Client: The target is a bacterial outer membrane lipoprotein-sorting protein: MGRAGLFFAVLLCLAPAVRAARQESSSEVKTLLDKVDRLYRSDRSWAQIQMEVITPDWRRTLLMDCWTEGLGKTFIRVLSPARDAGAATLRNGSEMWNYFPKINKVMKVPPSMMMGAWMGSDFTNDDLVKESTLINDYYGEFFVPAAPDAALHYLRLKPRQETISLWGAIELVIRRSDLLPVREDYYDEKGRLQRTMEFTDTAEMGGRTMPRVMKMVPLSKAGHSTVIRYLDARFDEALPGDTFTLRNLQRAKTNK

The starting nanobody, numbered sequentially along its chain, is: QVQLVESGGGLVQAGGSLRLSCAASGFTYTGGLRRWYRQAPGKEREWVAAIAGRFGDTYYADSVKGRFTISRDNAKNTVYLQMNSLKPEDTAVYYCNVVDPFGPSGGREYWGQGTQVTVSA

Predicted structure:
């Protein structure tokens, strides 16, 4: 269960940081955003994850190893099932490559395909390559929803003027007792809800208490969802020196 | 040197049970992905079951769900496959597989030499 956590916690909702803006969130809001931003991240990480992609026509469950370094490097390799094993994604900064073992081809994801699905899931390729953080790229305020729950914090995040973001707003719900996220709602620039992410099944991994299950639901695609389940995670442990390379991406897998 | 040694195979009548073991040595991460595969004569090797992660999440091929149970004993660095309600189509060589995410080149796989299971009608 990997730095896909960095990928899923940070990259799912944020645009690249670009311009300096002087709009500052309160100290309490910044503390909450920083905790959320760092929940699945470290200087080096590994995780083992299950990804279940659900559509009206099919359902697919993948087991994967995910490695990360900083905000800019991600390597993901599918371990199971056999028909998908060896498929891999390398990300360096804003660039991303996929390896397709059945045809033994490495393909760079072109800029025009960044809003396309990553591995057929409800996550986009752009979700993987964004180095955005909530604290740097968004201005946040507490708000009072129609039916407030005293056990929860409610934050509305707006992109800073210099931030290039798909989202006009993100509403983040955080549990007061442990400061863990429970929900993120993503709104477009016209205020329309576009996708939701729910965080559940809090557990101990890698010396951290974190939600191990994340469910992404795009509202424009009825019956679609992607569920990420962290099976294990380790933070700040050494990784092999060739982890984030095109050579490692092209390495054939023989699971026959 | 990583080694995987399967044991517990044999001949059993349909409806019977066997318990396979795979003892591992030469690596230190016991929470990694551990899998059982099988290969019948003339067929491709197929996946049977997996156990993964620190919480021991388990996964099964549809053909064995409800009949087979994968488990592990991390202190002994051993993974097990309890096979109940065996059928003649379960006849195969059963292989243990381990993925070590901390080995060279990220996620190196290791295979045992296999143990024969034969289920007679």
């Amino acid at each position: 269960m990997g730095r896909a956590g960095l990928f899923f916690a940070v990259l799912l909702c944020l645009a690249p940081a670009v311009r300096a803006a002087r709009q500052e969130s309160s100290s309490e809001v910044k503390t909450l955003l920083d905790k959320v931003d760092r929940l699945y991240r470290s200087d080096r990480s590994w995780a083992q994850i299950q990804m279940e992609v659900i559509t009206p026509d099919w359902r697919r469950t993948l087991l994967m190893d995910c490695w990360t370094e900083g905000l800019g490097k991600t390597f993901i390799r599918v371990l199971s099932p056999a028909r998908d094993a060896g498929a891999a994604t390398l990300r360096n900064g804003s660039e991303m490559w996929n390896y397709f073992p059945k045809i033994n081809k490495v393909m760079k994801v072109p800029p025009s395909m960044m809003m396309g699905a990553w591995m057929g899931s409800d996550f986009t390729n752009d979700d993987l390559v964004k180095e955005s953080t909530l604290i740097n790229d968004y201005y946040g305020e507490f708000f009072v929803p129609a039916a407030p729950d005293a056990a929860l914090h409610y934050l509305r995040l707006k992109p800073r003027q210099e931030t290039i973001s798909l989202w006009g707003a993100i509403e983040l719900v955080i549990r007061r007792s442990d400061l863990l996220p429970v929900r993120e709602d993503y709104y477009d620039e016209k205020g329309r809800l576009q996708r939701t992410m729910e965080f559940t099944d809090t557990a101990e991994m890698g010396g951290r208490t974190m939600p191990r299950v994340m469910k992404m639901v795009p509202l424009s695609k009825a019956g679609h969802s992607t569920v990420i389940r962290y099976l294990d995670a380790r933070f700040d442990e050494a990784l092999p020196g060739d982890t984030f390379t095109l050579r490692n991406l092209q390495r054939a897998k023989t699971n026959k | 040197q990583v080694q995987l040694v399967e044991s517990g195979g044999g001949l059993v009548q349909a409806g019977g049970s066997l318990r396979l073991s795979c003892a591992a040595s030469g690596f230190t991460y016991t929470g990694g992905l551990r899998r059982w595969y099988r290969q019948a004569p003339g067929k491709e090797r197929e996946w049977v079951a997996a156990i993964a992660g620190r919480f021991g999440d388990t996964y099964y091929a549809d053909s064995v769900k409800g009949r087979f149970t994968i488990s592990r004993d991390n202190a002994k660095n051993t993974v097990y496959l309890q096979m109940n309600s065996l059928k003649p189509e379960d006849t195969a060589v059963y292989y243990c597989n381990v993925v070590d995410p901390f080995g060279p080149s990220g996620g190196r796989e290791y295979w045992g030499q296999g143990t024969q299971v034969t289920v007679s009608a």

Consultant: All structures and binding outcomes here are computed, not measured.

Client: The binder's Pro101, in CDR3, rests on target Trp46 and hydrogen-bonds through its backbone to Trp67. Would P101T make a stronger or weaker candidate?

Consultant: Weaker, the prediction suggests. Threonine touches target Trp46 and Asp65 but loses the Trp67 bond, and binder Arg54 leaves target Met205. Proline's ring may hold the loop in shape.

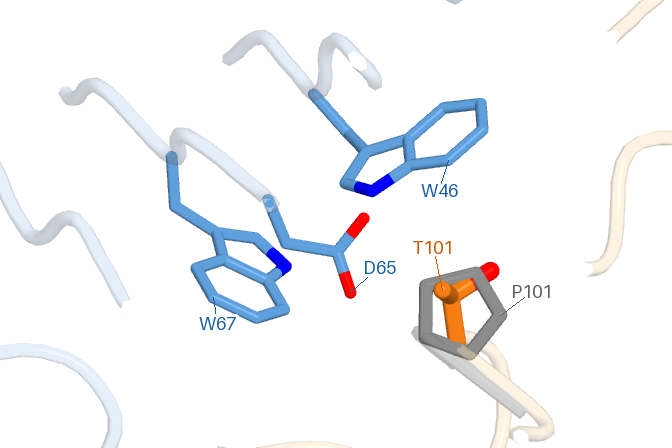
P101T beside target Trp46, Asp65 and Trp67, with the old side chain gray, the new one orange and target residues blue. Only one of the repeated predictions is pictured each time, with dashes for its possible hydrogen bonds; the text follows the consensus of the predictions, so the two can differ.

Client: Binder Phe102 lies against target Trp46 and Arg234. Report the expected outcome of F102E.

Consultant: Likely greatly impaired, with no reliable placement on the target. Even with an arginine nearby, a carboxylate seems a poor replacement for aromatic packing.

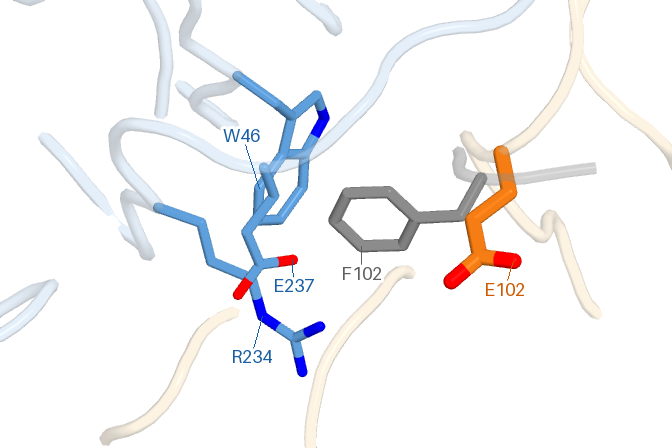
F102E, overlaid on the earlier pose, with target Trp46, Arg234 and Glu237.

Client: In CDR2, Phe55 contacts target Ala203, Met205 and Arg212. Is F55L worth it?

Consultant: Probably not; binding is predicted to fall. Leucine keeps only Arg212, and binder Arg54 stops packing against target Met205 and Asp232. This patch seems to need a broad ring.

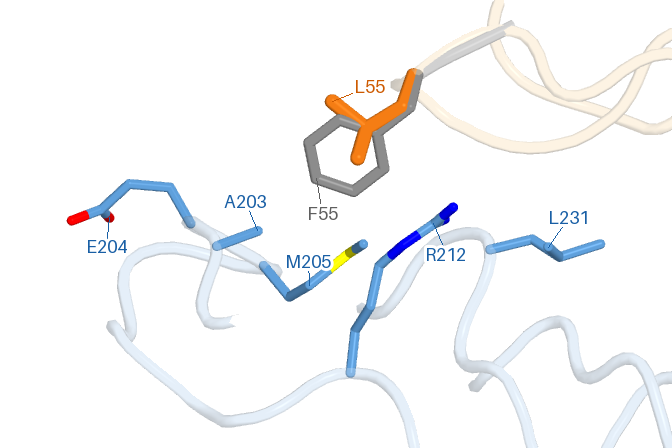
F55L with target Ala203, Met205 and Arg212.

Client: Binder Arg35 hydrogen-bonds to the backbone of target Leu79, while Ser105 bonds to target Asp242 and Arg251. Would R35Y with S105D destabilise the complex?

Consultant: Yes, severely, according to the prediction, and no convincing pose emerges. Tyrosine may miss the backbone bond, and aspartate may repel Asp242, but this trial cannot separate them.

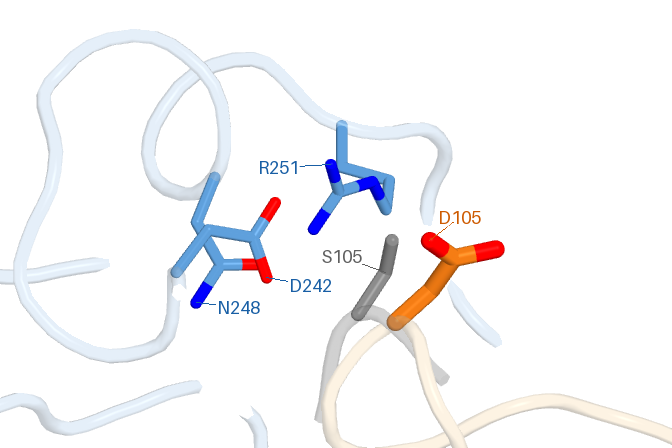
S105D with target Asp242, Asn248 and Arg251.

Client: Back to Pro101, against the target's Trp46 and Trp67. Would P101F outcompete the running best?

Consultant: No, it is expected to lose badly, with its position on the target uncertain. Phenylalanine probably adds too much bulk while giving up proline's rigidity.

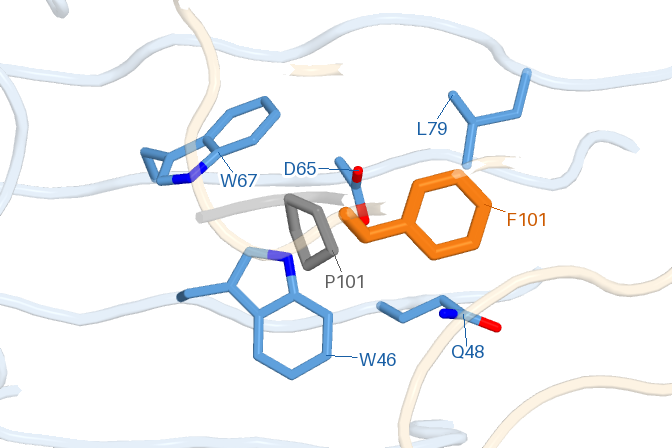
P101F with target Trp46, Asp65 and Trp67.

Client: Is R35L alone, at the CDR1 arginine bonded to target Leu79, better, worse or the same?

Consultant: Predicted to be far worse, with no dependable pose. Leucine's side chain cannot hydrogen-bond, so arginine's long polar reach probably matters in this design.

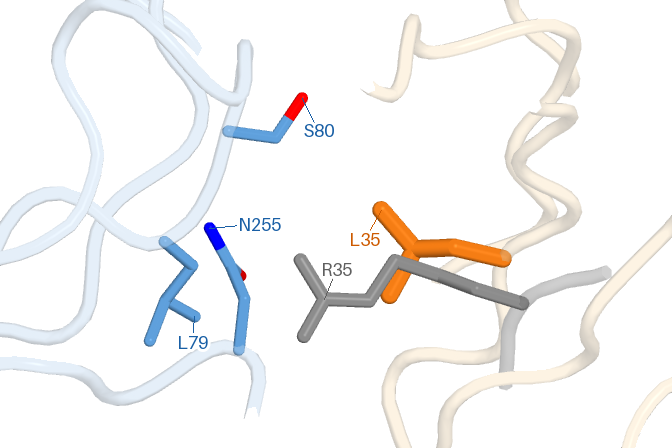
R35L with target Leu79, Ser80 and Asn255.

Client: Would F55D, replacing the ring against target Ala203, Met205 and Arg212, be stronger or weaker?

Consultant: Much weaker in the model, which finds no clear binding arrangement. Any attraction to Arg212 apparently cannot repay the lost nonpolar surface.

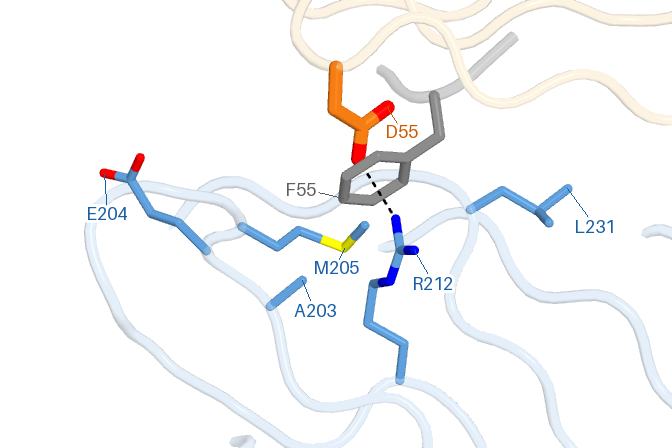
F55D with target Ala203, Met205 and Arg212.

Client: Binder Arg54 touches target Met205 and Asp232 and hydrogen-bonds to the backbones of Glu204 and Leu231. What is expected of R54H?

Consultant: Likely comparable to the running best, which stays. Histidine loses Glu204 and Met205 but keeps the backbone pairing with Leu231, still touches Asp232 and adds a backbone bond to it. The main chain may matter most here.

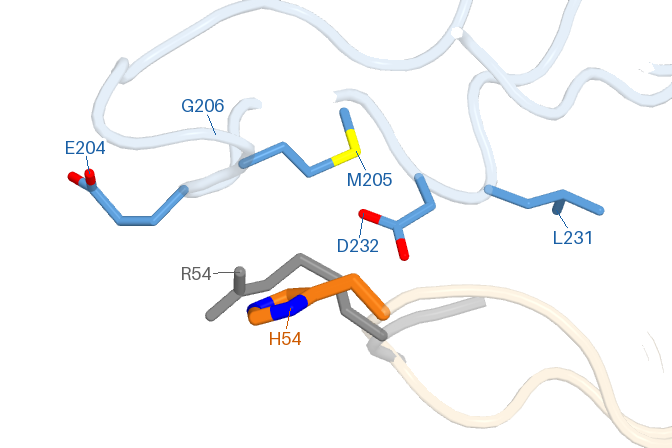
R54H with target Glu204, Met205, Leu231 and Asp232.

Client: Phe55 covers the target's Met205 patch, and binder Tyr59 bonds to target Gln50 and touches Leu63. Is F55Y with Y59R worth it?

Consultant: Probably not; a steep fall in binding is predicted, with no trustworthy pose. The added hydroxyl may fit poorly, or arginine may fail to replace Tyr59's packing. Neither is tested alone.

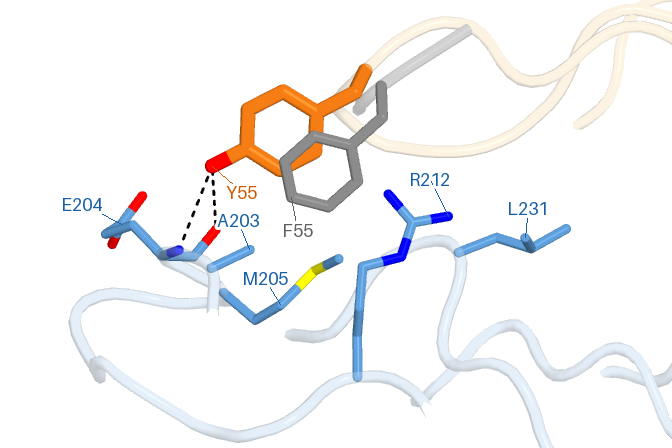
F55Y with target Ala203, Met205 and Arg212.

Client: Would P101L, at the proline contacting target Trp46 and Trp67, destabilise the complex?

Consultant: Yes, it is likely greatly destabilised, and the binder has no settled placement. Being nonpolar seems insufficient without proline's compact, constrained shape.

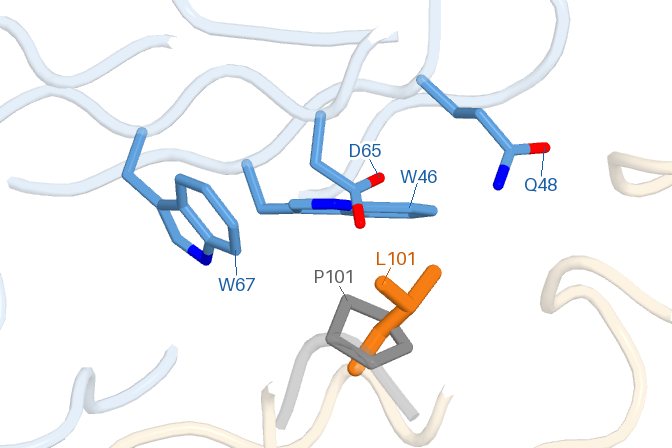
P101L, overlaid on the earlier pose, with target Trp46, Asp65 and Trp67.

Client: Pro101 and Phe102 share target Trp46, and also contact Trp67 and Arg234 respectively. Would P101A with F102R outcompete the running best?

Consultant: No, it is predicted to lose heavily, without a credible pose. Alanine may loosen the loop and arginine may repel Arg234; either could be responsible.

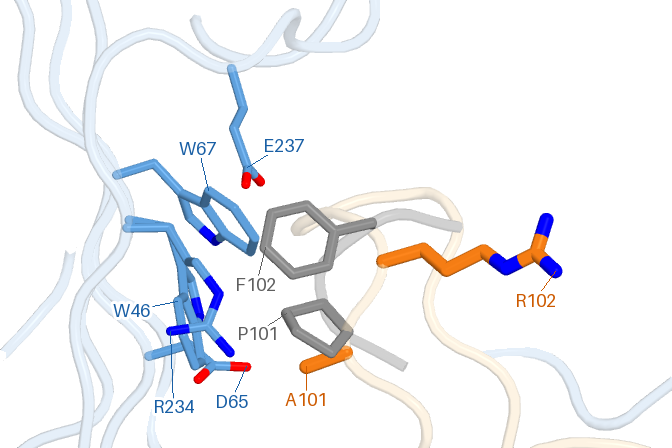
P101A and F102R with target Trp46, Trp67 and Arg234.

Client: Val99 in CDR3 only grazes target Asp65 and Leu79. Is V99R better, worse or the same?

Consultant: Better, as modelled, and it becomes the running best. Arginine forms a salt bridge with Asp65 and lies against Leu79, probably outweighing the nearby positive charge of target Lys253. Binder Ser105 also gains a bond to target Arg251, while Tyr59 leaves target Leu63.

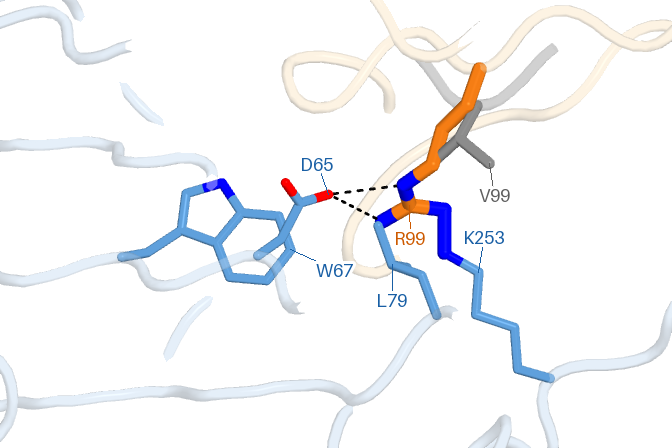
V99R with target Asp65, Leu79 and Lys253.

Client: Also in CDR3, Gly106 brushes target Trp67 and Asn248, and Arg108 has no lasting contact. Would adding G106A and R108E be stronger or weaker?

Consultant: Stronger, the model suggests, so both carry forward. Ala106 nestles against target Trp67, Pro240 and Thr243, while Glu108 makes no stable contact. Binder Pro101 now packs against Trp67 and Arg54 forms a salt bridge with target Asp232, though Ser105 loses bonds to Asp242 and Arg251. The methyl may fill a small hollow, but the charge reversal could contribute too.

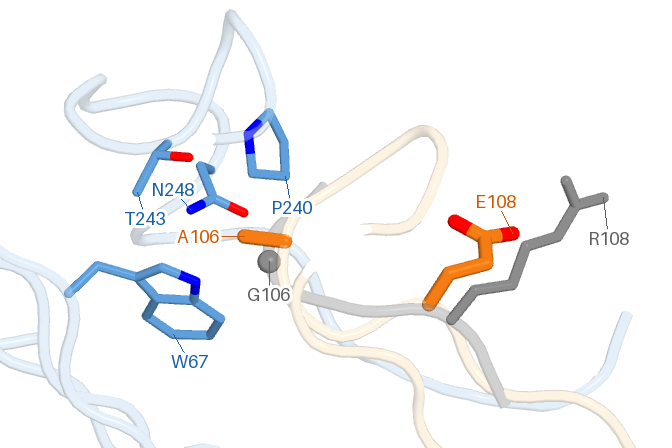
G106A and R108E with target Trp67, Pro240 and Thr243.

Client: Gly32 in CDR1 has no consistent target contact. Report the expected outcome of G32F.

Consultant: Likely improved, making it the running best. Phenylalanine only skims target Arg234. Binder Tyr29 gains packing on target Asp232, and Arg54 trades packing there for a backbone bond. Binder Leu33 leaves target Leu79, and Gly53 loses its bond to target Gln48. These contacts do not clearly explain the gain.

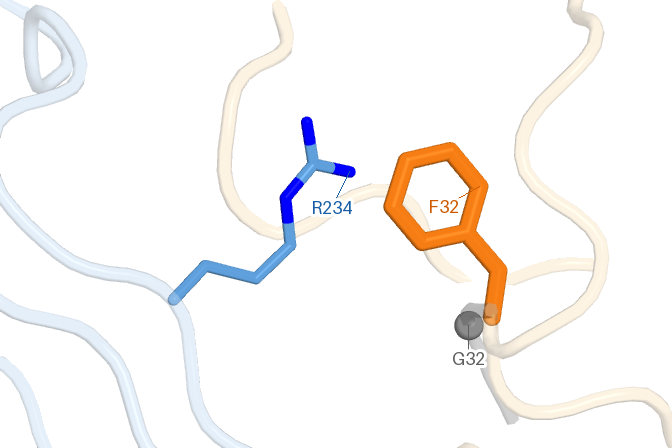
G32F with target Arg234.

Client: In CDR2, Ala52 and Gly53 lightly touch target Gln48 and Leu231, and Gly53 also Asp232. Is A52I with G53H worth it?

Consultant: Probably not; binding is predicted to drop sharply. Ile52 presses against Gln48 and Leu231, and His53 against Leu231 and Asp232. However, binder Arg54 loses target Met205 and its backbone pairing with Leu231, and Tyr29 loses its packing on Asp232. The combined bulk may displace the loop.

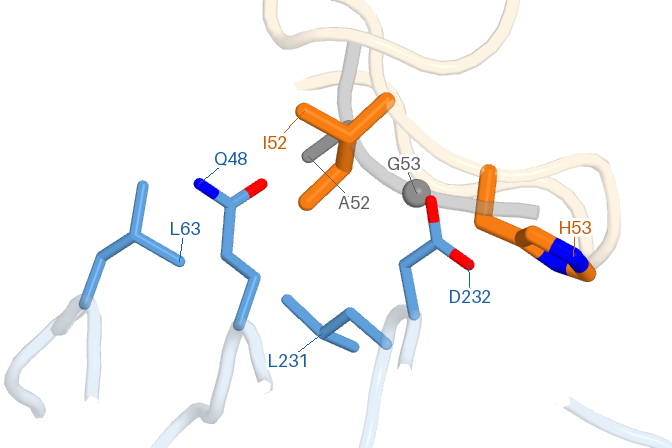
A52I and G53H with target Gln48, Leu231 and Asp232.

Client: Which design is best overall?

Consultant: The one carrying G32F, V99R, G106A and R108E, with a confidently modelled interface and far better predicted binding than the start: QVQLVESGGGLVQAGGSLRLSCAASGFTYTGFLRRWYRQAPGKEREWVAAIAGRFGDTYYADSVKGRFTISRDNAKNTVYLQMNSLKPEDTAVYYCNVRDPFGPSAGEEYWGQGTQVTVSA

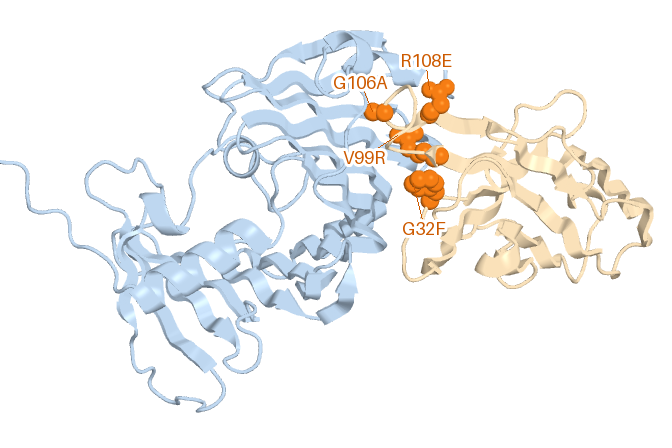
The final complex, with the target pale blue, the binder pale orange and the changed side chains as orange spheres.

Client: What does this target want from a binder?

Consultant: In CDR3, the predictions favor rigid Pro101 against the target's Trp46 and Trp67, aromatic Phe102 against Trp46 and Arg234, and a long positive side chain at 99 reaching Asp65. Small Ala106 suits the spot by target Pro240, though it is only tested alongside Glu108.

In CDR2, they favor Phe55 over the target's Ala203, Met205 and Arg212, and backbone pairing between position 54 and target Leu231, which arginine or histidine can supply. In CDR1, they favor Phe32 and keeping Arg35, although neither makes a firm contact in the final model. Binder Tyr29, Asp57 and Tyr59 add polar links to target Asp232, Arg212 and Gln50 respectively, but none is tested alone.

The predictions argue against replacing Pro101, putting acids at 55 or 102, using leucine at 35 or 55, and enlarging 52 and 53 together.